Mutations in a nanobody against a Desulfitobacterium DUF370 domain-containing protein

Target sequence, possibly one domain of the protein: MFLHLGGDFLVNQQKVIAILDLETAMKNSTSENYLNSMKVNEKVRYISEIGKEKSLIITTEGNYLSPISSTTLLKRSLSIEEQINEN

Starting nanobody, numbered sequentially: QVQLQESGGGLVQAGGSLRLSCAVSGSILPIAAADWYRQAPGKQRELVASLFNGRFTFYADSVKGRFTITRDNAKNTVYLQMNSLKPEDTAVYYCHAVFADPETREIGPDYWGQGTQVTVSS

Here is the predicted structure of the unmutated complex.
Amino acid sequence: MFLHLGGDFLVNQQKVIAILDLETAMKNSTSENYLNSMKVNEKVRYISEIGKEKSLIITTEGNYLSPISSTTLLKRSLSIEEQINEN
Amino acid sequence: QVQLQESGGGLVQAGGSLRLSCAVSGSILPIAAADWYRQAPGKQRELVASLFNGRFTFYADSVKGRFTITRDNAKNTVYLQMNSLKPEDTAVYYCHAVFADPETREIGPDYWGQGTQVTVSS
Repeated sequence: MFLHLGGDFLVNQQKVIAILDLETAMKNSTSENYLNSMKVNEKVRYISEIGKEKSLIITTEGNYLSPISSTTLLKRSLSIEEQINEN
Repeated sequence: QVQLQESGGGLVQAGGSLRLSCAVSGSILPIAAADWYRQAPGKQRELVASLFNGRFTFYADSVKGRFTITRDNAKNTVYLQMNSLKPEDTAVYYCHAVFADPETREIGPDYWGQGTQVTVSS
């Protein structure tokens, strides 16, 4: 089960911890503290160009900055579940 | 090499304003985040303001509504506008920048300026 994050990036959906909308996350103090720490303390990859990110995907193996909205990534996740359940 | 040069510090009376500048030079990498930190004597360095990917801002509660971080991409310069200054704002202010590495597609490395003194008198 893989979630497409944009470009050539696929992640194992079972390893995804959270999908955050960046605009909303920067307005919450707990999310702000994490974002400020992770940029120097965690492995963070960006999928497209810096400045075009809409979402942060937190996984057990590293973090991703995706140009794809958190709403769209959620829909993709639910679509994968539907395909599996229709077997 | 990458250099972050702060300027605009100085002595100001309480209630006054200063604008700090951080000129970023020597980098071919895009800036993923730009920050201002401060350190008062005998205290730990604290994050004051952050501009993530040029779009999202964060401010410490102690400065919200008084301080504004901005960036001029054409001049590759980050600013901190400080209004309604208080004696508690007295500190050395440091610019901090985090860059993106297009080869690895990772954010990092990060660099610090040498600091500029801001002193707010009663």

All structures and mutation effects described here were predicted by computer rather than measured.

The first design had lysine in place of Pro30, arginine in place of Glu106 and serine in place of Asp110. Pro30 had no steady partner, Glu106 lay against target Lys43 and Arg45, and Asp110 touched target Val40. It ranked worse than the starting sequence, with no reliable placement. The two basic target residues may have repelled the arginine.

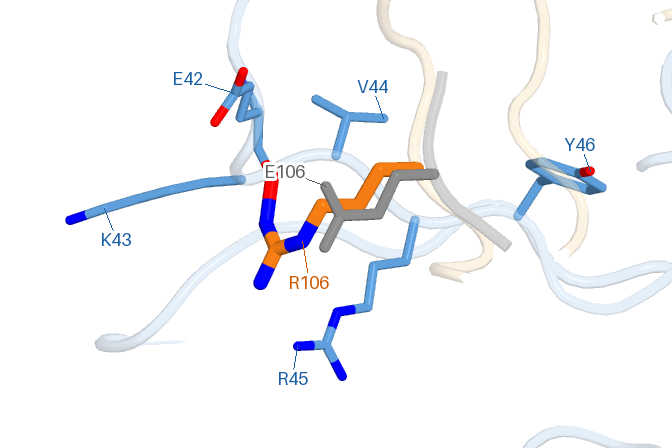
Arginine (orange) in place of Glu106 (gray), with target Lys43 and Arg45 (blue). Only one of the repeated predictions is pictured each time, with dashes for its possible hydrogen bonds; the text follows the consensus of the predictions, so the two can differ.

Next came asparagine in place of Phe52, glutamine in place of Arg55 and glycine in place of Asp110. On the target, the phenylalanine had touched Leu65, the arginine the Gly51 and Glu53 backbone, and the aspartate Val40. This ranked far worse. No clear complex emerged, perhaps because two CDR2 anchors went together.

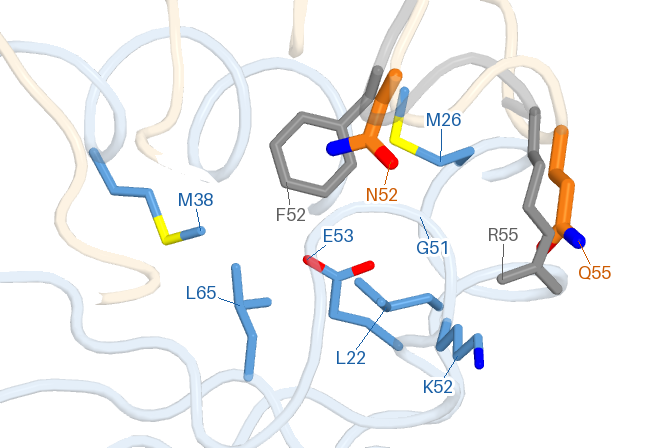
Asparagine and glutamine in place of Phe52 and Arg55, overlaid on the parent's pose, with target Gly51, Glu53 and Leu65.

Threonine in place of Asn53, which hydrogen-bonded to target Glu53, was paired with methionine in place of Ala100, which touched target Tyr46 and Ile50. The ranking hardly moved, probably because both replacements preserved those contacts. Neither was kept.

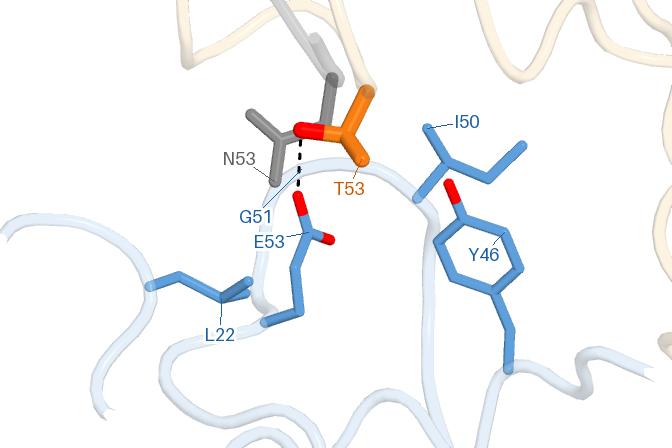
Threonine in place of Asn53, with target Tyr46 and Glu53.

Isoleucine in place of Phe56, which covered target Leu22, Glu23 and Met26, came with asparagine in place of Asp110, beside target Val40. The design ranked level with the parent sequence, which stayed. Isoleucine still reached the leucine and methionine, suggesting that a ring was dispensable there.

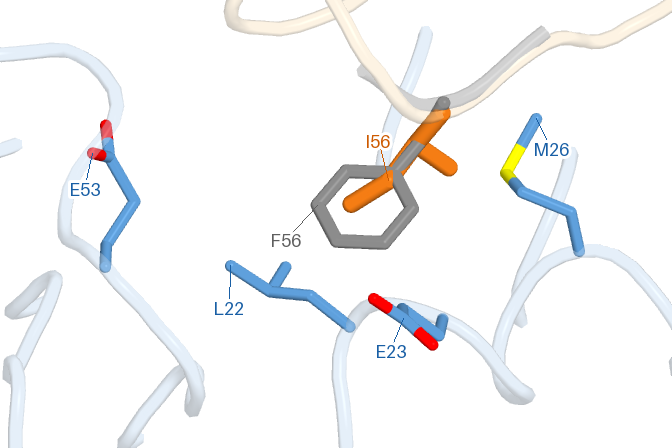
Isoleucine in place of Phe56, with target Leu22, Glu23 and Met26.

Another design put valine in place of Phe56, phenylalanine in place of Ala100 and tryptophan in place of Arg105. The first two sites faced target Met26 and Tyr46, respectively, while Arg105 bonded to the backbone of target Tyr46 and Ile47. It ranked far worse and could not be placed confidently. Two new aromatics may have crowded CDR3.

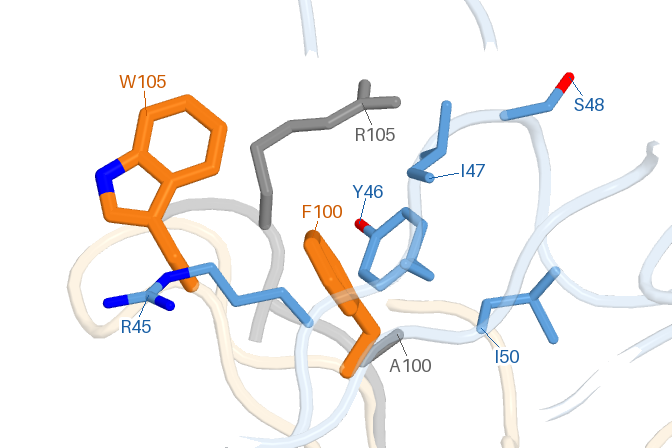
Phenylalanine and tryptophan in place of Ala100 and Arg105, overlaid on the parent's pose, with target Tyr46 and Ile50.

Tryptophan in place of Ala33, serine in place of Phe52 and tyrosine in place of Arg105 changed residues touching target Lys39, Leu65 and Tyr46, respectively. The result ranked far worse, its position uncertain. Lost hydrophobic packing at position 52 was one possible cause.

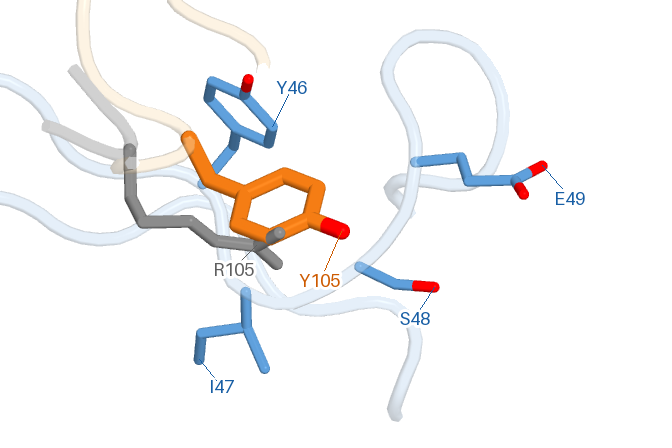
Tyrosine in place of Arg105, overlaid on the parent's pose, with target Tyr46 and Ile47.

Serine in place of Ala33, against target Lys39, was combined with methionine in place of Ala34, which had no steady contact, and valine in place of Ala100, against target Tyr46 and Ile50. This ranked better and became the parent sequence. The serine hydrogen-bonded to that lysine, valine kept both contacts, and binder Ala32 and Asn53 now reached the tyrosine. A closer fit probably helped, though no mutation was isolated.

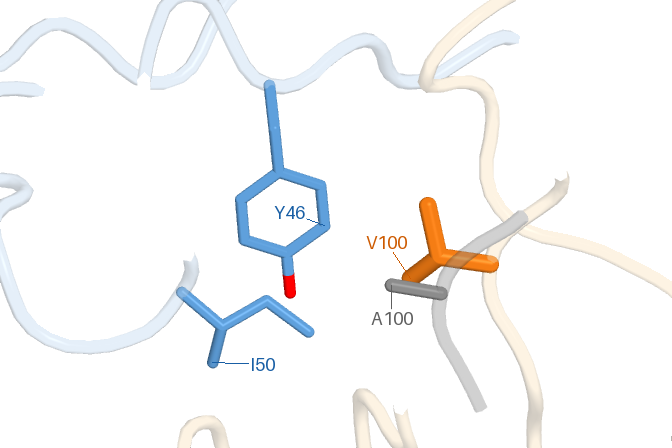
Valine in place of Ala100, with target Tyr46 and Ile50.

The new parent received aspartate in place of Ser33, methionine in place of Phe52 and isoleucine in place of Arg105. The first two had touched target Lys39, and the third target Tyr46 and Ile47. The design ranked far worse, leaving no dependable structure to explain why.

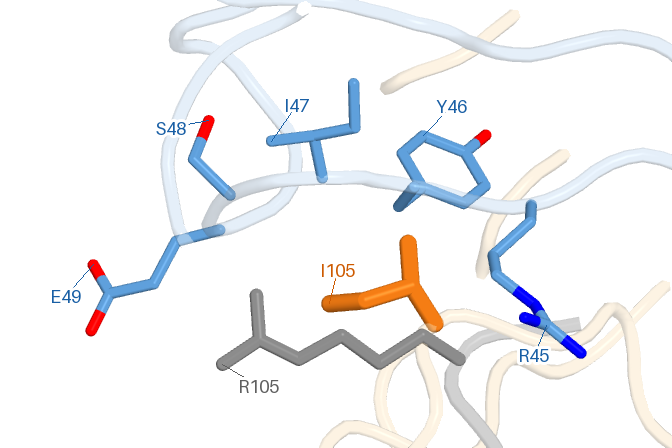
Isoleucine in place of Arg105, overlaid on the parent's pose, with target Tyr46 and Ile47.

Then came arginine in place of Asn53, threonine in place of Phe58 and isoleucine in place of Val100. Asn53 had bonded to target Tyr46 and Glu53, Phe58 had met target Glu32 and Asn36, and Val100 target Tyr46 and Ile50. This ranked far worse despite the arginine's salt bridge to target Glu53. The isoleucine lost target Ile50, but the contacts did not clearly explain so large a drop.

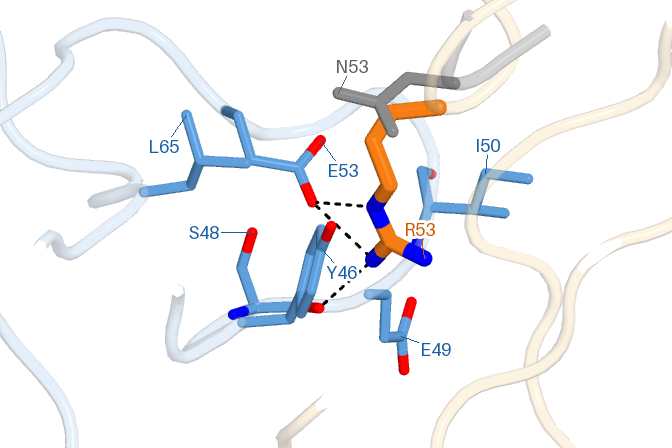
Arginine in place of Asn53, with target Tyr46, Ser48 and Glu53.

Serine in place of Asn53, the partner of target Tyr46 and Glu53, accompanied tyrosine in place of Phe56, over target Leu22, Glu23 and Met26. The pair ranked better and was carried forward. Serine kept both hydrogen bonds, while tyrosine kept the ring's packing and bonded to the target Glu53 backbone, a plausible benefit of its hydroxyl.

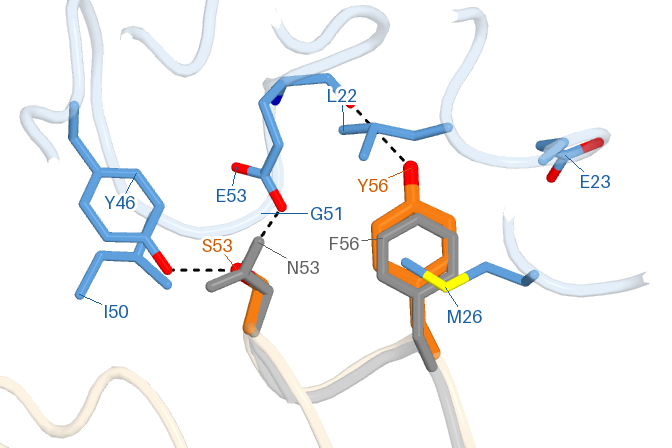
Serine and tyrosine in place of Asn53 and Phe56, with target Met26, Tyr46 and Glu53.

Isoleucine in place of Ser53 and tryptophan in place of Arg55 followed. Both old residues had bonded to target Glu53, and the arginine also formed a salt bridge with target Glu23. The design ranked far worse and had no convincing placement, possibly because hydrophobic side chains could not sustain those polar links.

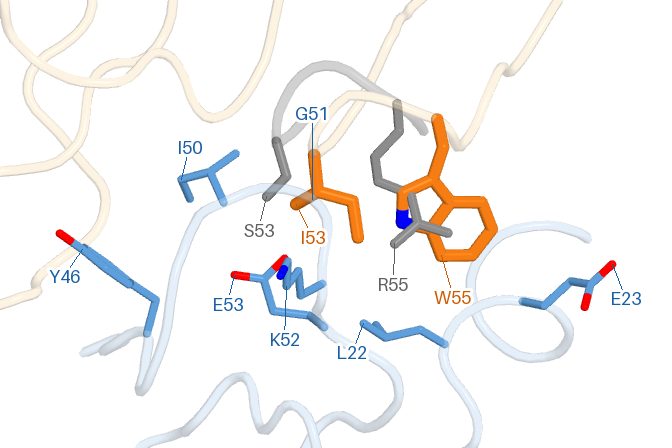
Isoleucine and tryptophan in place of Ser53 and Arg55, with target Glu23, Tyr46 and Glu53.

The next design had leucine in place of Ser33, tyrosine in place of Val98 and arginine in place of Thr104. Ser33 had bonded to target Lys39, Val98 had grazed it, and Thr104's backbone had bonded to target Arg45. It ranked far worse. The arginine sat near target Lys43, and binder Ser50 and Phe52 lost target Lys39, suggesting both repulsion and crowding.

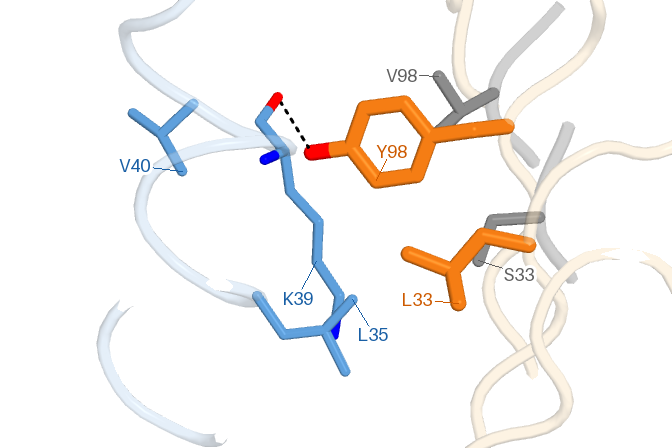
Leucine and tyrosine in place of Ser33 and Val98, with target Leu35 and Lys39.

Arginine in place of Ser33, phenylalanine in place of Tyr56 and glycine in place of Arg105 replaced hydrogen-bond partners of target Lys39, Glu53 and Ile47, respectively. The ranking was far worse. Those bonds vanished, as did binder Asp35's salt bridge to the lysine, which may have been unsettled by a nearby positive charge.

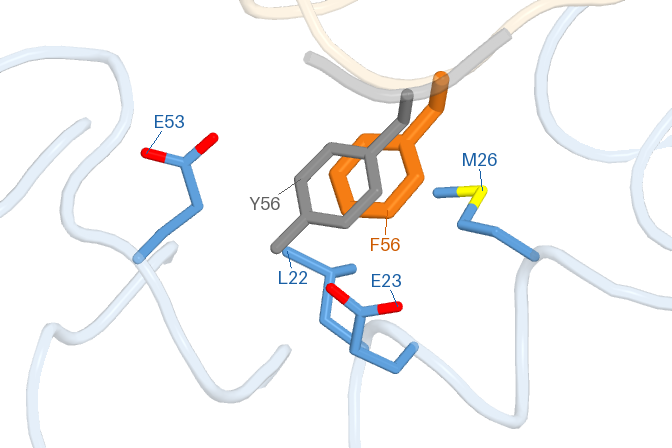
Phenylalanine in place of Tyr56, with target Met26 and Glu53.

In CDR2, glutamine in place of Ser53, leucine in place of Arg55 and serine in place of Tyr56 changed three residues bonded to target Glu53. Together they ranked far worse, with no trustworthy complex. Losing polar links and ring packing at once was the likely cost.

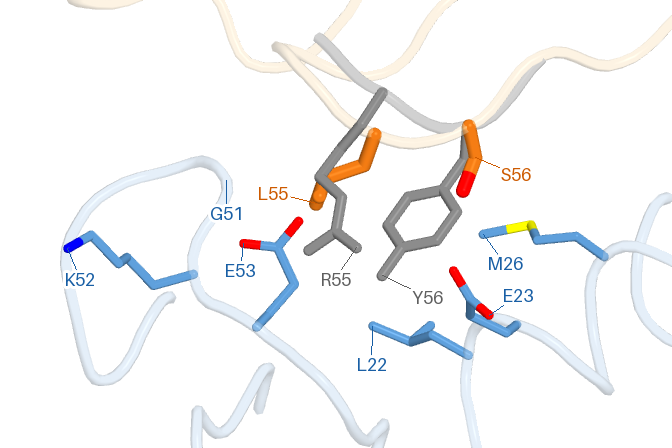
Leucine and serine in place of Arg55 and Tyr56, overlaid on the parent's pose, with target Glu23, Met26 and Glu53.

Alanine in place of both Ser33, bonded to target Lys39, and Met34, without a steady contact, came with leucine in place of Val100, against target Tyr46 and Ile50. This ranked about the same and was not adopted. Leucine kept valine's contacts, so the serine's bond and the methionine apparently mattered little, unless leucine offset their loss.

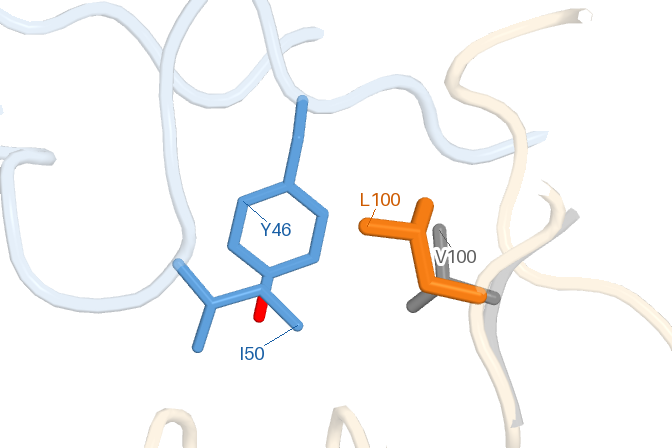
Leucine in place of Val100, with target Tyr46 and Ile50.

Leucine in place of Ile31, which brushed target Ile50, was joined by arginine in place of Glu106, which formed salt bridges with target Lys43 and Arg45. The pair ranked far worse. Leucine's contact was unchanged, whereas arginine faced the like charge of target Arg45, making charge reversal the probable cause.

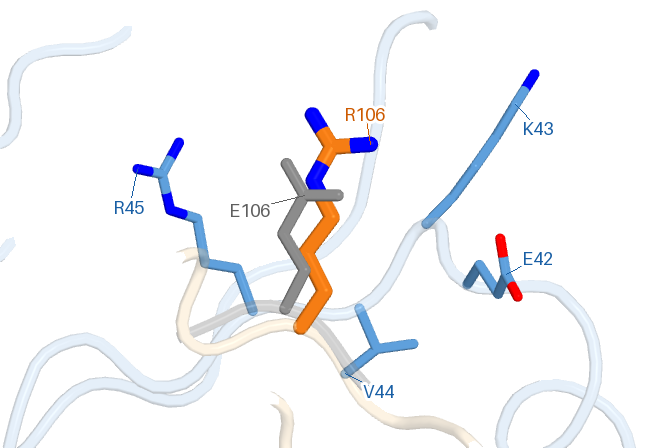
Arginine in place of Glu106, with target Lys43 and Arg45.

Glutamate in place of Ser33 and aspartate in place of Ser50 replaced two hydrogen-bond partners of target Lys39. This ranked far worse. Both formed salt bridges to the lysine, but binder Asp35 lost its own, and both sat near target Glu32. The site was probably left with too much negative charge.

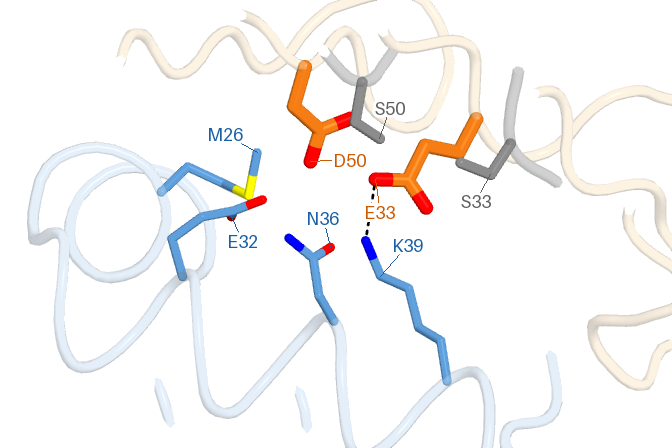
Glutamate and aspartate in place of Ser33 and Ser50, with target Glu32 and Lys39.

Tryptophan in place of Ser33, beside target Lys39, was combined with isoleucine in place of Phe58, over target Met26, Glu32, Leu35 and Asn36, and leucine in place of Val100, against target Tyr46 and Ile50. The design ranked better and was kept. Tryptophan lay against target Met38 and Lys39, binder Tyr37 bonded to that lysine, and isoleucine retained only target Met26 and Glu32. Repacking along the helix may have helped. The same tryptophan had appeared in a far worse design lacking binder Phe52 and Arg105, so its companions probably mattered.

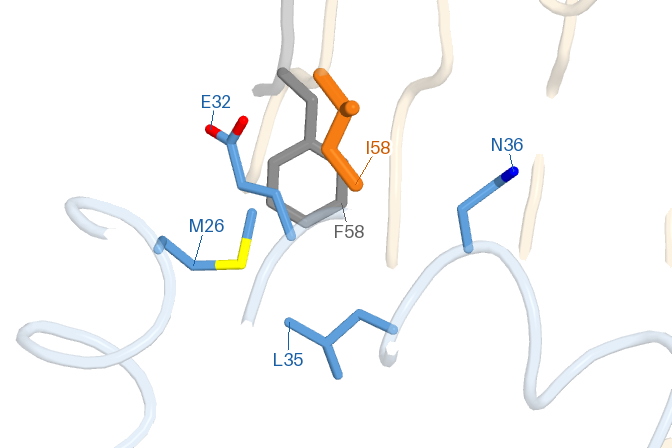
Isoleucine in place of Phe58, with target Met26, Glu32, Leu35 and Asn36.

That design was the best overall and ranked far better than the start, with a moderately confident predicted interface. It carried the new residues Trp33, Met34, Ser53, Tyr56, Ile58 and Leu100.

Final sequence: QVQLQESGGGLVQAGGSLRLSCAVSGSILPIAWMDWYRQAPGKQRELVASLFSGRYTIYADSVKGRFTITRDNAKNTVYLQMNSLKPEDTAVYYCHAVFLDPETREIGPDYWGQGTQVTVSS

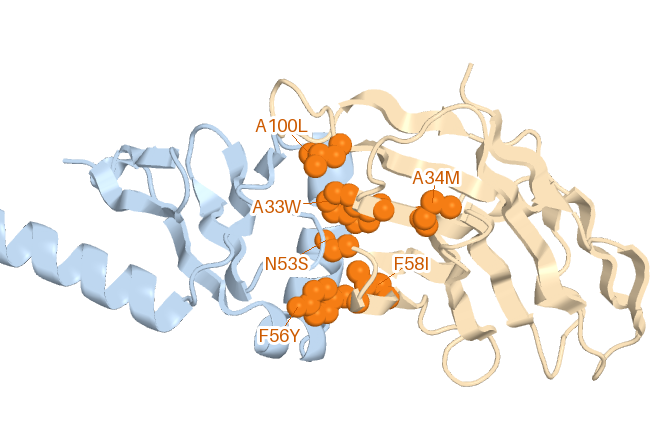
The final complex, with the target pale blue, the binder pale orange and side chains changed from the start as orange spheres.

The predictions favored a binder that met target Lys39 with Asp35, Tyr37 and an uncharged residue at position 33, tryptophan in the best design. They also favored valine or leucine at binder position 100 against target Tyr46 and Ile50, backbone pairing through binder Arg105 and Ile107, and an acidic residue at 106 facing target Lys43 and Arg45. In CDR2, the preferred pattern was Phe52, a small polar residue at 53, Arg55 reaching the target backbone, and side chains with hydrophobic surface at 56 and 58 over target Met26.

They disfavored new positive charge at binder positions 104 and 106, extra acids near target Glu32, either charge at binder position 33, and bulk at 53. Every design replacing binder Phe52, Arg55 or Arg105 ranked far worse, which argued for keeping all three, although none was mutated alone.